# Shaping a minibinder for an Agrobacterium DUF2267 protein

The target is a DUF2267 domain-containing protein from Agrobacterium. The binding site is a largely hydrophobic, helical surface with a neighboring loop.

Target sequence: MAALEKSQAGSRLMTVPEDYRNASDDFEAFLLDLRDISGLQTTHQCYTMLQGVFQVFRRRLDVADAARFVSKLPLLLGALFISDWDIAEPLRPFVQIDAMNREVKTLRHNHNVSVDDAIQCVSQALRRDMGELGLSEALRDLPPEASNFWSL

The starting design is a three-helix minibinder of 67 residues: REEVVKKLFEVKAKAKEEGDSEEEILDKAIDLAEEMLEEIEDPDDEDAKFLRAVIIPLNAELEEANQ

The two are predicted to dock like this:
Amino acid sequence: MAALEKSQAGSRLMTVPEDYRNASDDFEAFLLDLRDISGLQTTHQCYTMLQGVFQVFRRRLDVADAARFVSKLPLLLGALFISDWDIAEPLRPFVQIDAMNREVKTLRHNHNVSVDDAIQCVSQALRRDMGELGLSEALRDLPPEASNFWSL
Amino acid sequence: REEVVKKLFEVKAKAKEEGDSEEEILDKAIDLAEEMLEEIEDPDDEDAKFLRAVIIPLNAELEEANQ
Repeated sequence: MAALEKSQAGSRLMTVPEDYRNASDDFEAFLLDLRDISGLQTTHQCYTMLQGVFQVFRRRLDVADAARFVSKLPLLLGALFISDWDIAEPLRPFVQIDAMNREVKTLRHNHNVSVDDAIQCVSQALRRDMGELGLSEALRDLPPEASNFWSL
Repeated sequence: REEVVKKLFEVKAKAKEEGDSEEEILDKAIDLAEEMLEEIEDPDDEDAKFLRAVIIPLNAELEEANQ
């Protein structure tokens, strides 16, 4: 019906709800890709894994770097990145990827269904969604360890 | 968008440092996001779009915390 006609400028009511509706569809597609990549059974499990990976990454960024990264993400991925309440604990150094993947498992409290390579799975899903250039742009001004985090 | 994100991170971090509960942290983040949104007159402004996108999941988390 009117699903793809949201680009019309000047429609105040259509613009606001349509922009959000399109962003929700894009986010659902991202979670479906993550499900296929990770082998997890549900998009809810993918959502909680994504939250954990973002939290592990954010712990390594100061506020300025985190804000730069978020500002270049697709709308709802950026919103999710900042919605987590456990944000500003002491900065942690980037470490071996296996250790950071174990941190992700810890942050997914109450769930045994977690993959050992959560960071890599999210990295692949981000590259599918944003493209290599889009992800590179989001990482451009961040420390080189941030780029290494998403390199696989 | 970067300035908005910095303010949201800072209010959440300050509330956690002050010992606020999860519900109080979410309330403060939502209040700040709504304040910033009210100051933006253009509904198509990129910051306004981002703030509306942030408020929805924050409210969902608040409802879960109150359960």

All structures and binding effects here are computed rather than measured, so they may be mistaken. Each variant is built from, and compared with, the best design so far, and substitutions carry forward only where stated.

## 1. Glu2→Ser/Lys12→Asp/Phe50→Glu

In the binder's first helix, Glu2 forms a salt bridge with target Arg68, and Lys12 hydrogen-bonds to the target backbone. Phe50, in the third helix, covers target Val70, Leu75, Gly78, Ala79 and Ile82.

The variant's predicted affinity decreases. No reliable pose emerges, but putting a charge on that hydrophobic patch is a plausible cost.

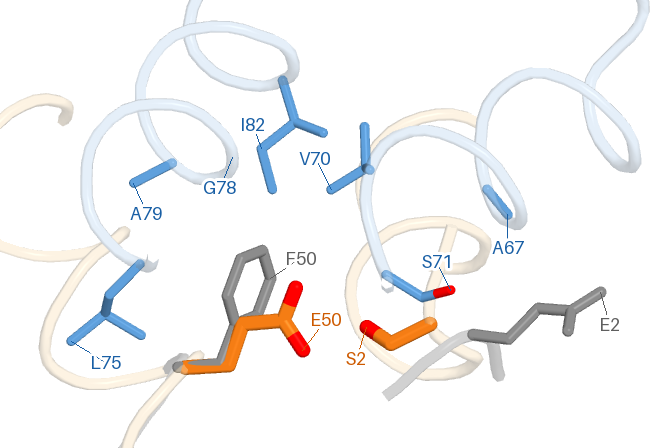
Phe50→Glu and Glu2→Ser laid onto the earlier pose near target Ala67, Val70 and Leu75, with old side chains gray, new ones orange and target residues blue. These views use one predicted model apiece and draw its polar contacts as dashes; the text goes by what most predictions agree on, which may be fewer bonds.

## 2. Phe9→Leu/Glu22→Lys

First-helix Phe9 rests against target Val63, Ala66, Ala67, Phe81 and Ile82. Second-helix Glu22 has no lasting contact.

The binder gains predicted affinity, and both substitutions carry forward. Leu9 keeps those partners except Phe81, while Lys22 reaches target Trp85. Leucine may fit more comfortably, though either change could be responsible.

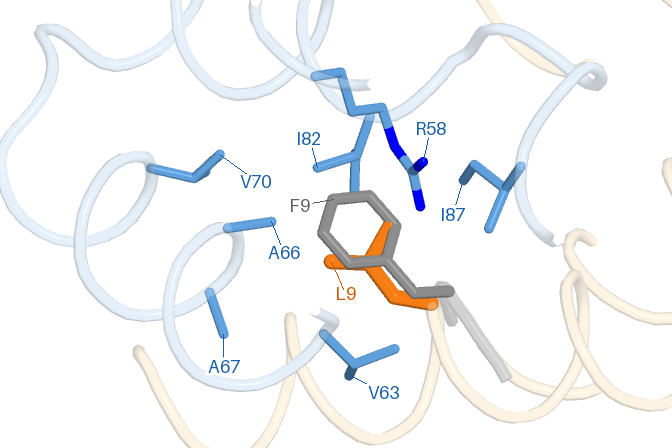
Phe9→Leu among target Val63, Ala66, Ala67 and Ile82.

## 3. Lys6→Glu/Glu10→Leu/Lys12→Met

Along the first helix, Lys6 and Glu10 graze target Val63, while Lys12 hydrogen-bonds to the backbone of target Ile82 and Asp84.

Modelled target engagement improves, and all three are kept. Glu6 meets target Ala67, Leu10 target Val63, and Met12 target Trp85. Binder Lys49 also gains a salt bridge to target Asp19. The added nonpolar contact may outweigh the lost hydrogen bonds.

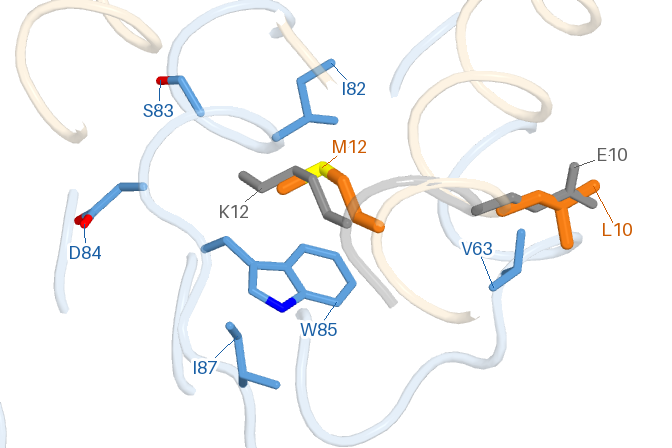
Lys12→Met and Glu10→Leu with target Val63, Ile82 and Trp85.

## 4. Leu8→Ile/Lys16→Leu

These first-helix residues only brush the target, Leu8 at its Ile82 and Lys16 at its Ile87.

If you make these substitutions, predicted binding goes down. Ile8 stays marginal, while Leu16 settles against target Ile87 and Ala88. The contacts do not explain the loss.

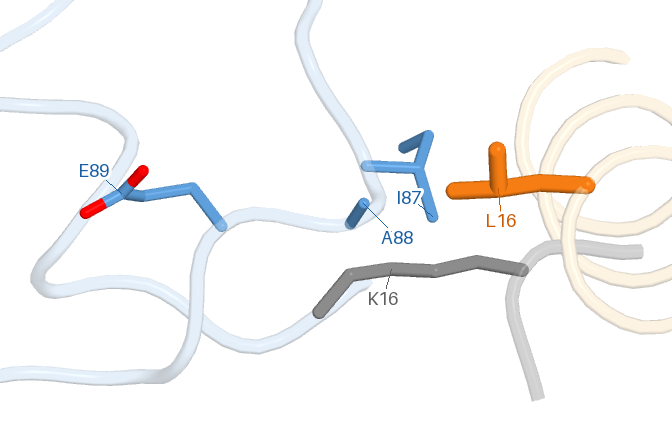
Lys16→Leu beside target Ile87, Ala88 and Glu89.

## 5. Ile25→Phe/Ile56→Pro

Second-helix Ile25 has no regular target partner, and third-helix Ile56 leans on target Tyr20.

The pair renders the binder less sticky in the model. Phe25 reaches target Ile87, and Pro56 still meets Tyr20. Proline lacks a backbone hydrogen-bond donor and may strain the helix, or phenylalanine may crowd the binder's core.

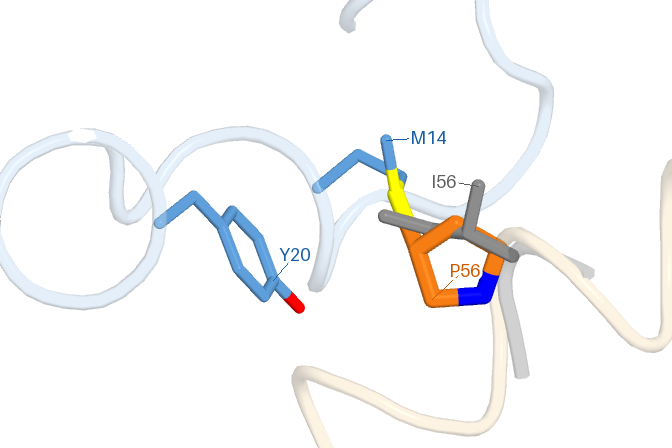
Ile56→Pro near target Met14 and Tyr20.

## 6. Arg1→Tyr/Leu9→Ile

At the binder's tip, Arg1 touches target Ser71 and hydrogen-bonds to the backbone of target Leu73. Leu9 sits among target Val63, Ala66, Ala67, Ile82 and Trp85.

On this prediction, binding would be weaker. Tyr1 preserves both interactions, but Ile9 loses Ala67. Isoleucine's branch near the backbone may suit this pocket less well, though its effect is not isolated.

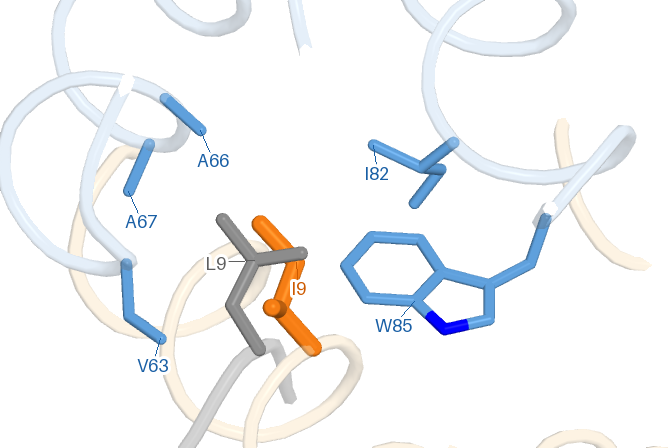
Leu9→Ile among target Val63, Ala66, Ala67 and Trp85.

## 7. Leu9→Trp/Asp44→Glu

Leu9 fills that same hydrophobic pocket, while Asp44 lies in a binder loop without steady target contact.

Predicted affinity decreases sharply. Trp9 contacts target Arg58, Ala66, Phe81 and Trp85, giving up Val63, Ala67 and Ile82. Since Glu44 stays off the interface, the bulky indole is the likelier cause.

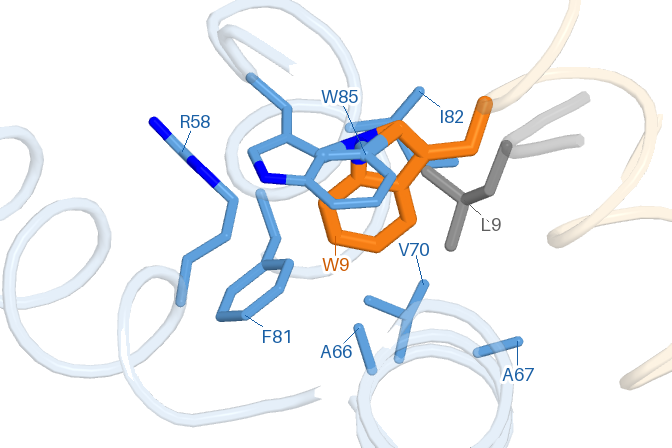
Leu9→Trp with target Arg58, Ala66, Phe81 and Trp85.

## 8. Arg1→His/Glu2→Leu/Leu26→Ser

Arg1 bonds to the backbone of target Leu73, Glu2 pairs with target Arg68, and second-helix Leu26 skims target Ser83.

The binder loses a great deal of predicted affinity. His1 drops the hydrogen bond, Leu2 touches Arg68 without a salt bridge, and Ser26 has no steady contact. The missing charge pair may matter, as may poorer packing inside the binder.

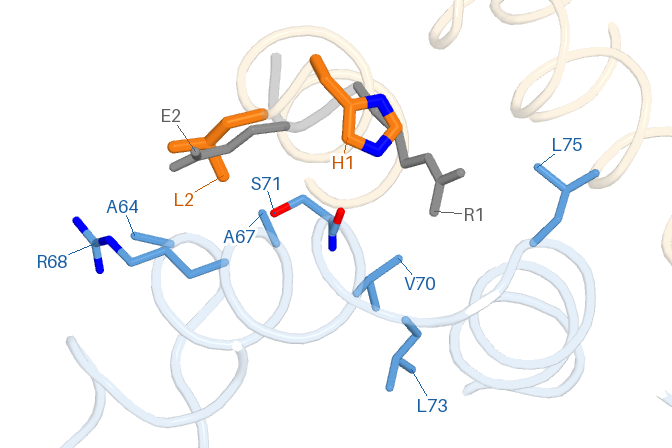
Glu2→Leu and Arg1→His near target Arg68, Ser71 and Leu73.

## 9. Leu9→Tyr/Lys22→Trp

Leu9 occupies its pocket beside target Trp85, which Lys22 now only grazes.

Computed engagement is greatly reduced, and the binder cannot be placed with confidence. A large ring with a polar hydroxyl may fit the pocket poorly, although Trp22 could contribute.

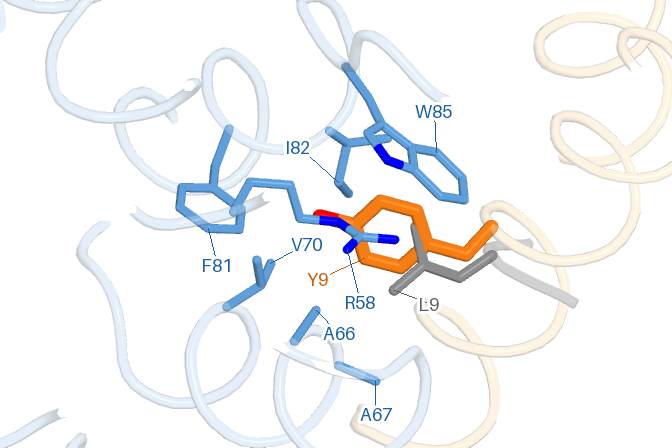
Leu9→Tyr with target Arg58, Ala66, Phe81 and Trp85.

## 10. Arg1→Met

Arg1 still contacts target Ser71 and the backbone of target Leu73.

Make this substitution and predicted binding goes up, so Met1 joins the best design so far. It keeps Ser71 without the hydrogen bond, and binder Leu8 closes onto target Ile82. That bond appears dispensable, perhaps because a neutral side chain is easier to draw out of water.

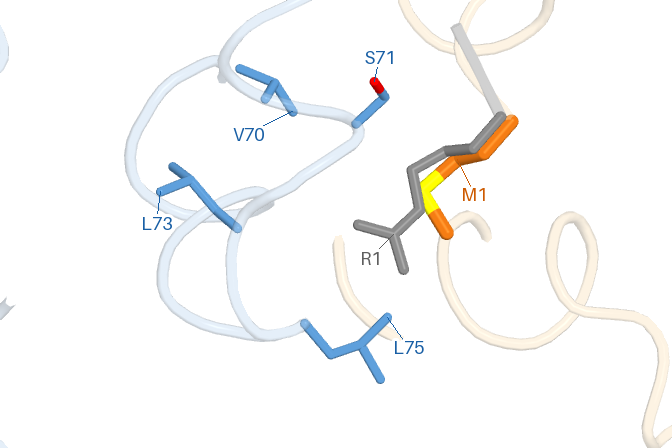
Arg1→Met beside target Val70, Ser71 and Leu73.

## 11. Lys16→Glu/Glu61→Leu

Lys16 now forms a salt bridge with target Asp86, and third-helix Glu61 rests on target Ser83.

These changes leave the modelled binder far less sticky, with no dependable pose. Glu16 may be repelled by the target's acidic loop, but the effect of Leu61 cannot be separated out.

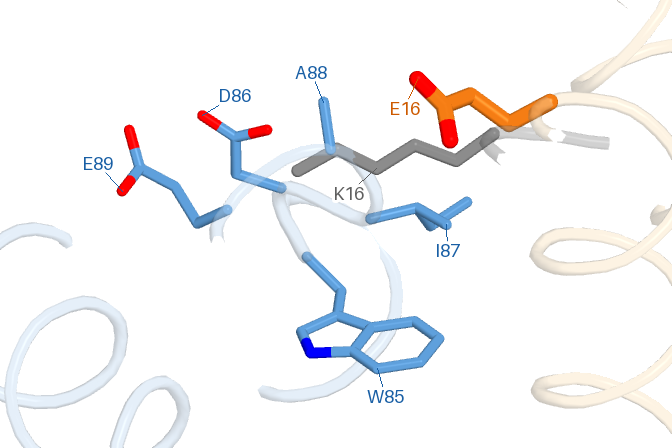
Lys16→Glu near target Asp86, Ile87 and Glu89.

## 12. Glu2→Gln/Glu61→Ser

Glu2 contacts target Ala67 and pairs with target Arg68, while Glu61 meets target Ser83.

Binding is expected to be weaker. Gln2 keeps both neighbors but loses the salt bridge, and Ser61 hardly reaches Ser83. Glutamine closely matches glutamate in shape, which suggests that the charge matters, though shortening residue 61 may also cost something.

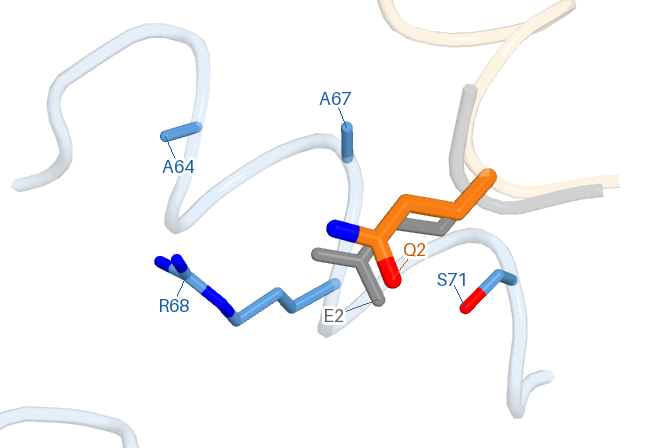
Glu2→Gln with target Ala67, Arg68 and Ser71.

## 13. Lys16→Arg/Phe50→Gln

Lys16 pairs with target Asp86, and Phe50 spans target Val70, Leu75, Ala79 and Ile82.

The variant's computed affinity decreases. Arg16 retains the salt bridge and adds a hydrogen bond to the backbone of target Ile87, but Gln50 holds only Leu75. Uncovering the hydrophobic patch probably outweighs the new bond.

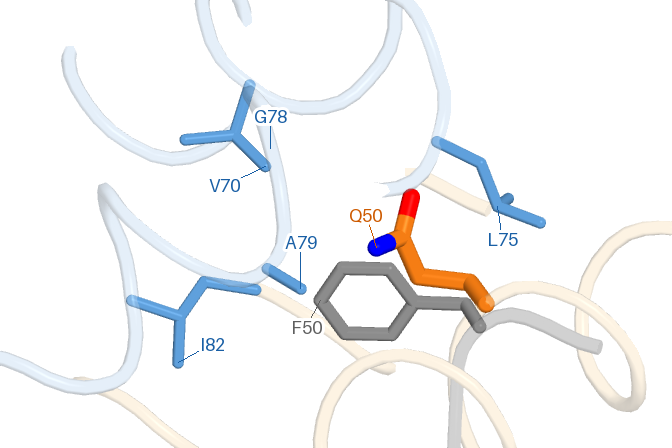
Phe50→Gln against target Val70, Leu75, Ala79 and Ile82.

## 14. Ala53→Leu/Pro57→Ile

In the third helix, Ala53 touches target Tyr20 and Leu75, and Pro57 touches target Ala79 and Ser83.

The binder gains predicted affinity, and both substitutions carry forward. Leu53 adds target Ala23 and Leu76, while Ile57 lies against target Leu76, Ala79 and Leu80. The larger side chains probably fill spare room, and removing proline may steady the helix. The gain comes despite binder Lys16 losing its salt bridge.

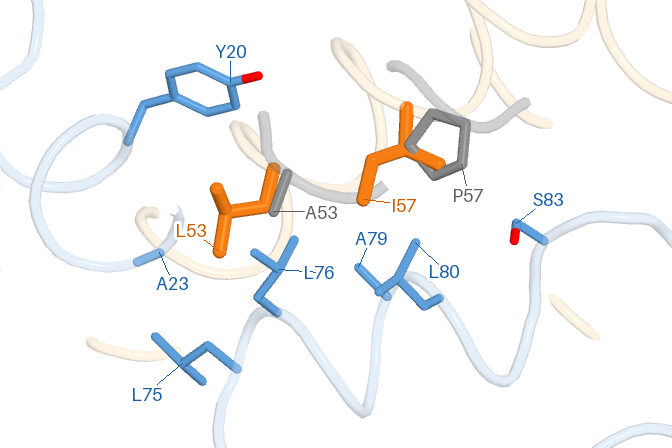
Ala53→Leu and Pro57→Ile with target Tyr20, Ala23, Leu76 and Leu80.

## 15. Asp20→Ser/Val54→Ser/Glu61→Leu

The binder's loop residue Asp20 has no steady partner. Third-helix Val54 sits on target Ala79 and Ile82. Glu61 now hydrogen-bonds to the backbone of target Asp84, close to its like charge.

Modelled engagement is reduced. Ser20 stays uninvolved, Ser54 only skims its partners, and Leu61 meets target Ser83. Lost hydrophobic contact or the missing hydrogen bond could account for the drop.

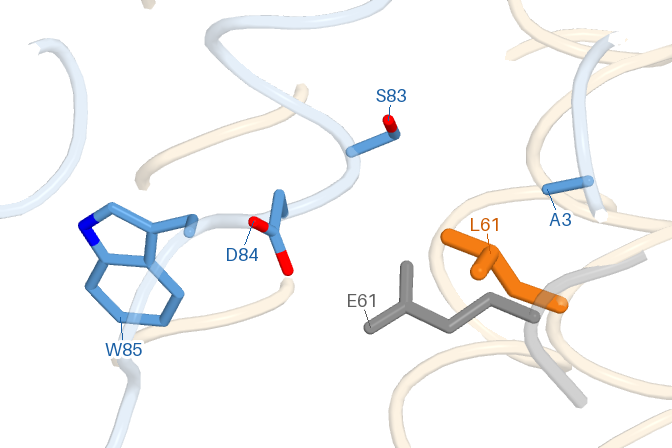
Glu61→Leu near target Ser83, Asp84 and Trp85.

## 16. Glu6→Tyr/Arg52→Asn

Glu6 lightly contacts target Val63, Ala64 and Ala67. Third-helix Arg52 now forms a salt bridge with target Asp19.

With these substitutions, predicted binding stays about the same, and neither is kept. Tyr6 sits more fully on those neighbors, while Asn52 lets go of the target. The effects may cancel, or both may be small.

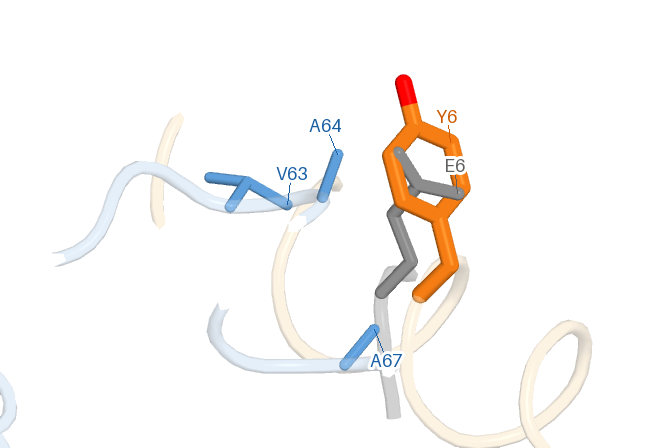
Glu6→Tyr beside target Val63, Ala64 and Ala67.

## 17. Ala29→Phe

Ala29, in the second helix, makes no sustained contact with the target.

The substitution renders the binder less sticky in the model. Phe29 reaches target Ile82, but binder Val54 loses that residue and binder Leu9 loses target Ala66. The ring seems to disturb existing packing.

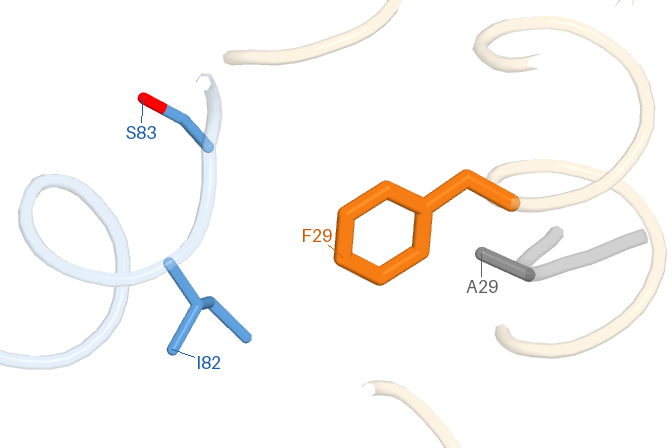
Ala29→Phe near target Ile82 and Ser83.

## The resulting design

The best design overall is variant 14: MEEVVEKLLLVMAKAKEEGDSKEEILDKAIDLAEEMLEEIEDPDDEDAKFLRLVIIILNAELEEANQ

It carries Arg1→Met/Lys6→Glu/Phe9→Leu/Glu10→Leu/Lys12→Met/Glu22→Lys/Ala53→Leu/Pro57→Ile. Its predicted binding is far better than the starting design's, and its interface is modelled with confidence.

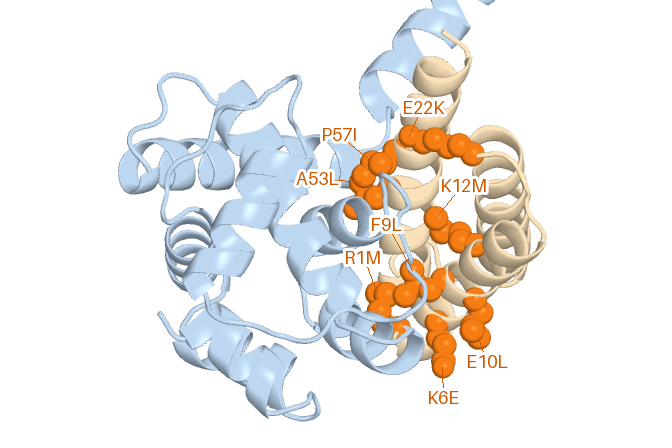
The final complex, with the target pale blue, the binder pale orange and side chains that differ from the start as orange spheres.

## What this target wants from a binder

The predictions favor a hydrophobic face built from the binder's first and third helices. On the third, Phe50 covers the patch around target Val70 and Leu75, and Val54 meets target Ala79 and Ile82. Larger aliphatic residues at 53 and 57, tested together, extend the face to target Ala23, Leu76 and Leu80, while Ile56 rests on target Tyr20.

On the first helix, the favored design has Val5, Leu9 and Leu10 against the target surface around Val63 and Ala67. Position 9 appears to prefer leucine over isoleucine or an aromatic ring, although each comparison includes another substitution. At position 1, methionine is favored over arginine on its own.

Around the edge, the preferred design matches charges: binder Glu2 with target Arg68, binder Lys22 with target Asp84, and binder Arg52 with target Asp19. Every variant that removes Glu2 loses predicted affinity, always alongside other changes, whereas Arg52 appears more replaceable.

The predictions argue against polar residues at binder positions 50 and 54, proline within the third helix, an acid at 16 facing the target's acidic loop, and a bulky ring at 29. New contacts appear to help most when they fill open space and leave the existing hydrophobic packing intact.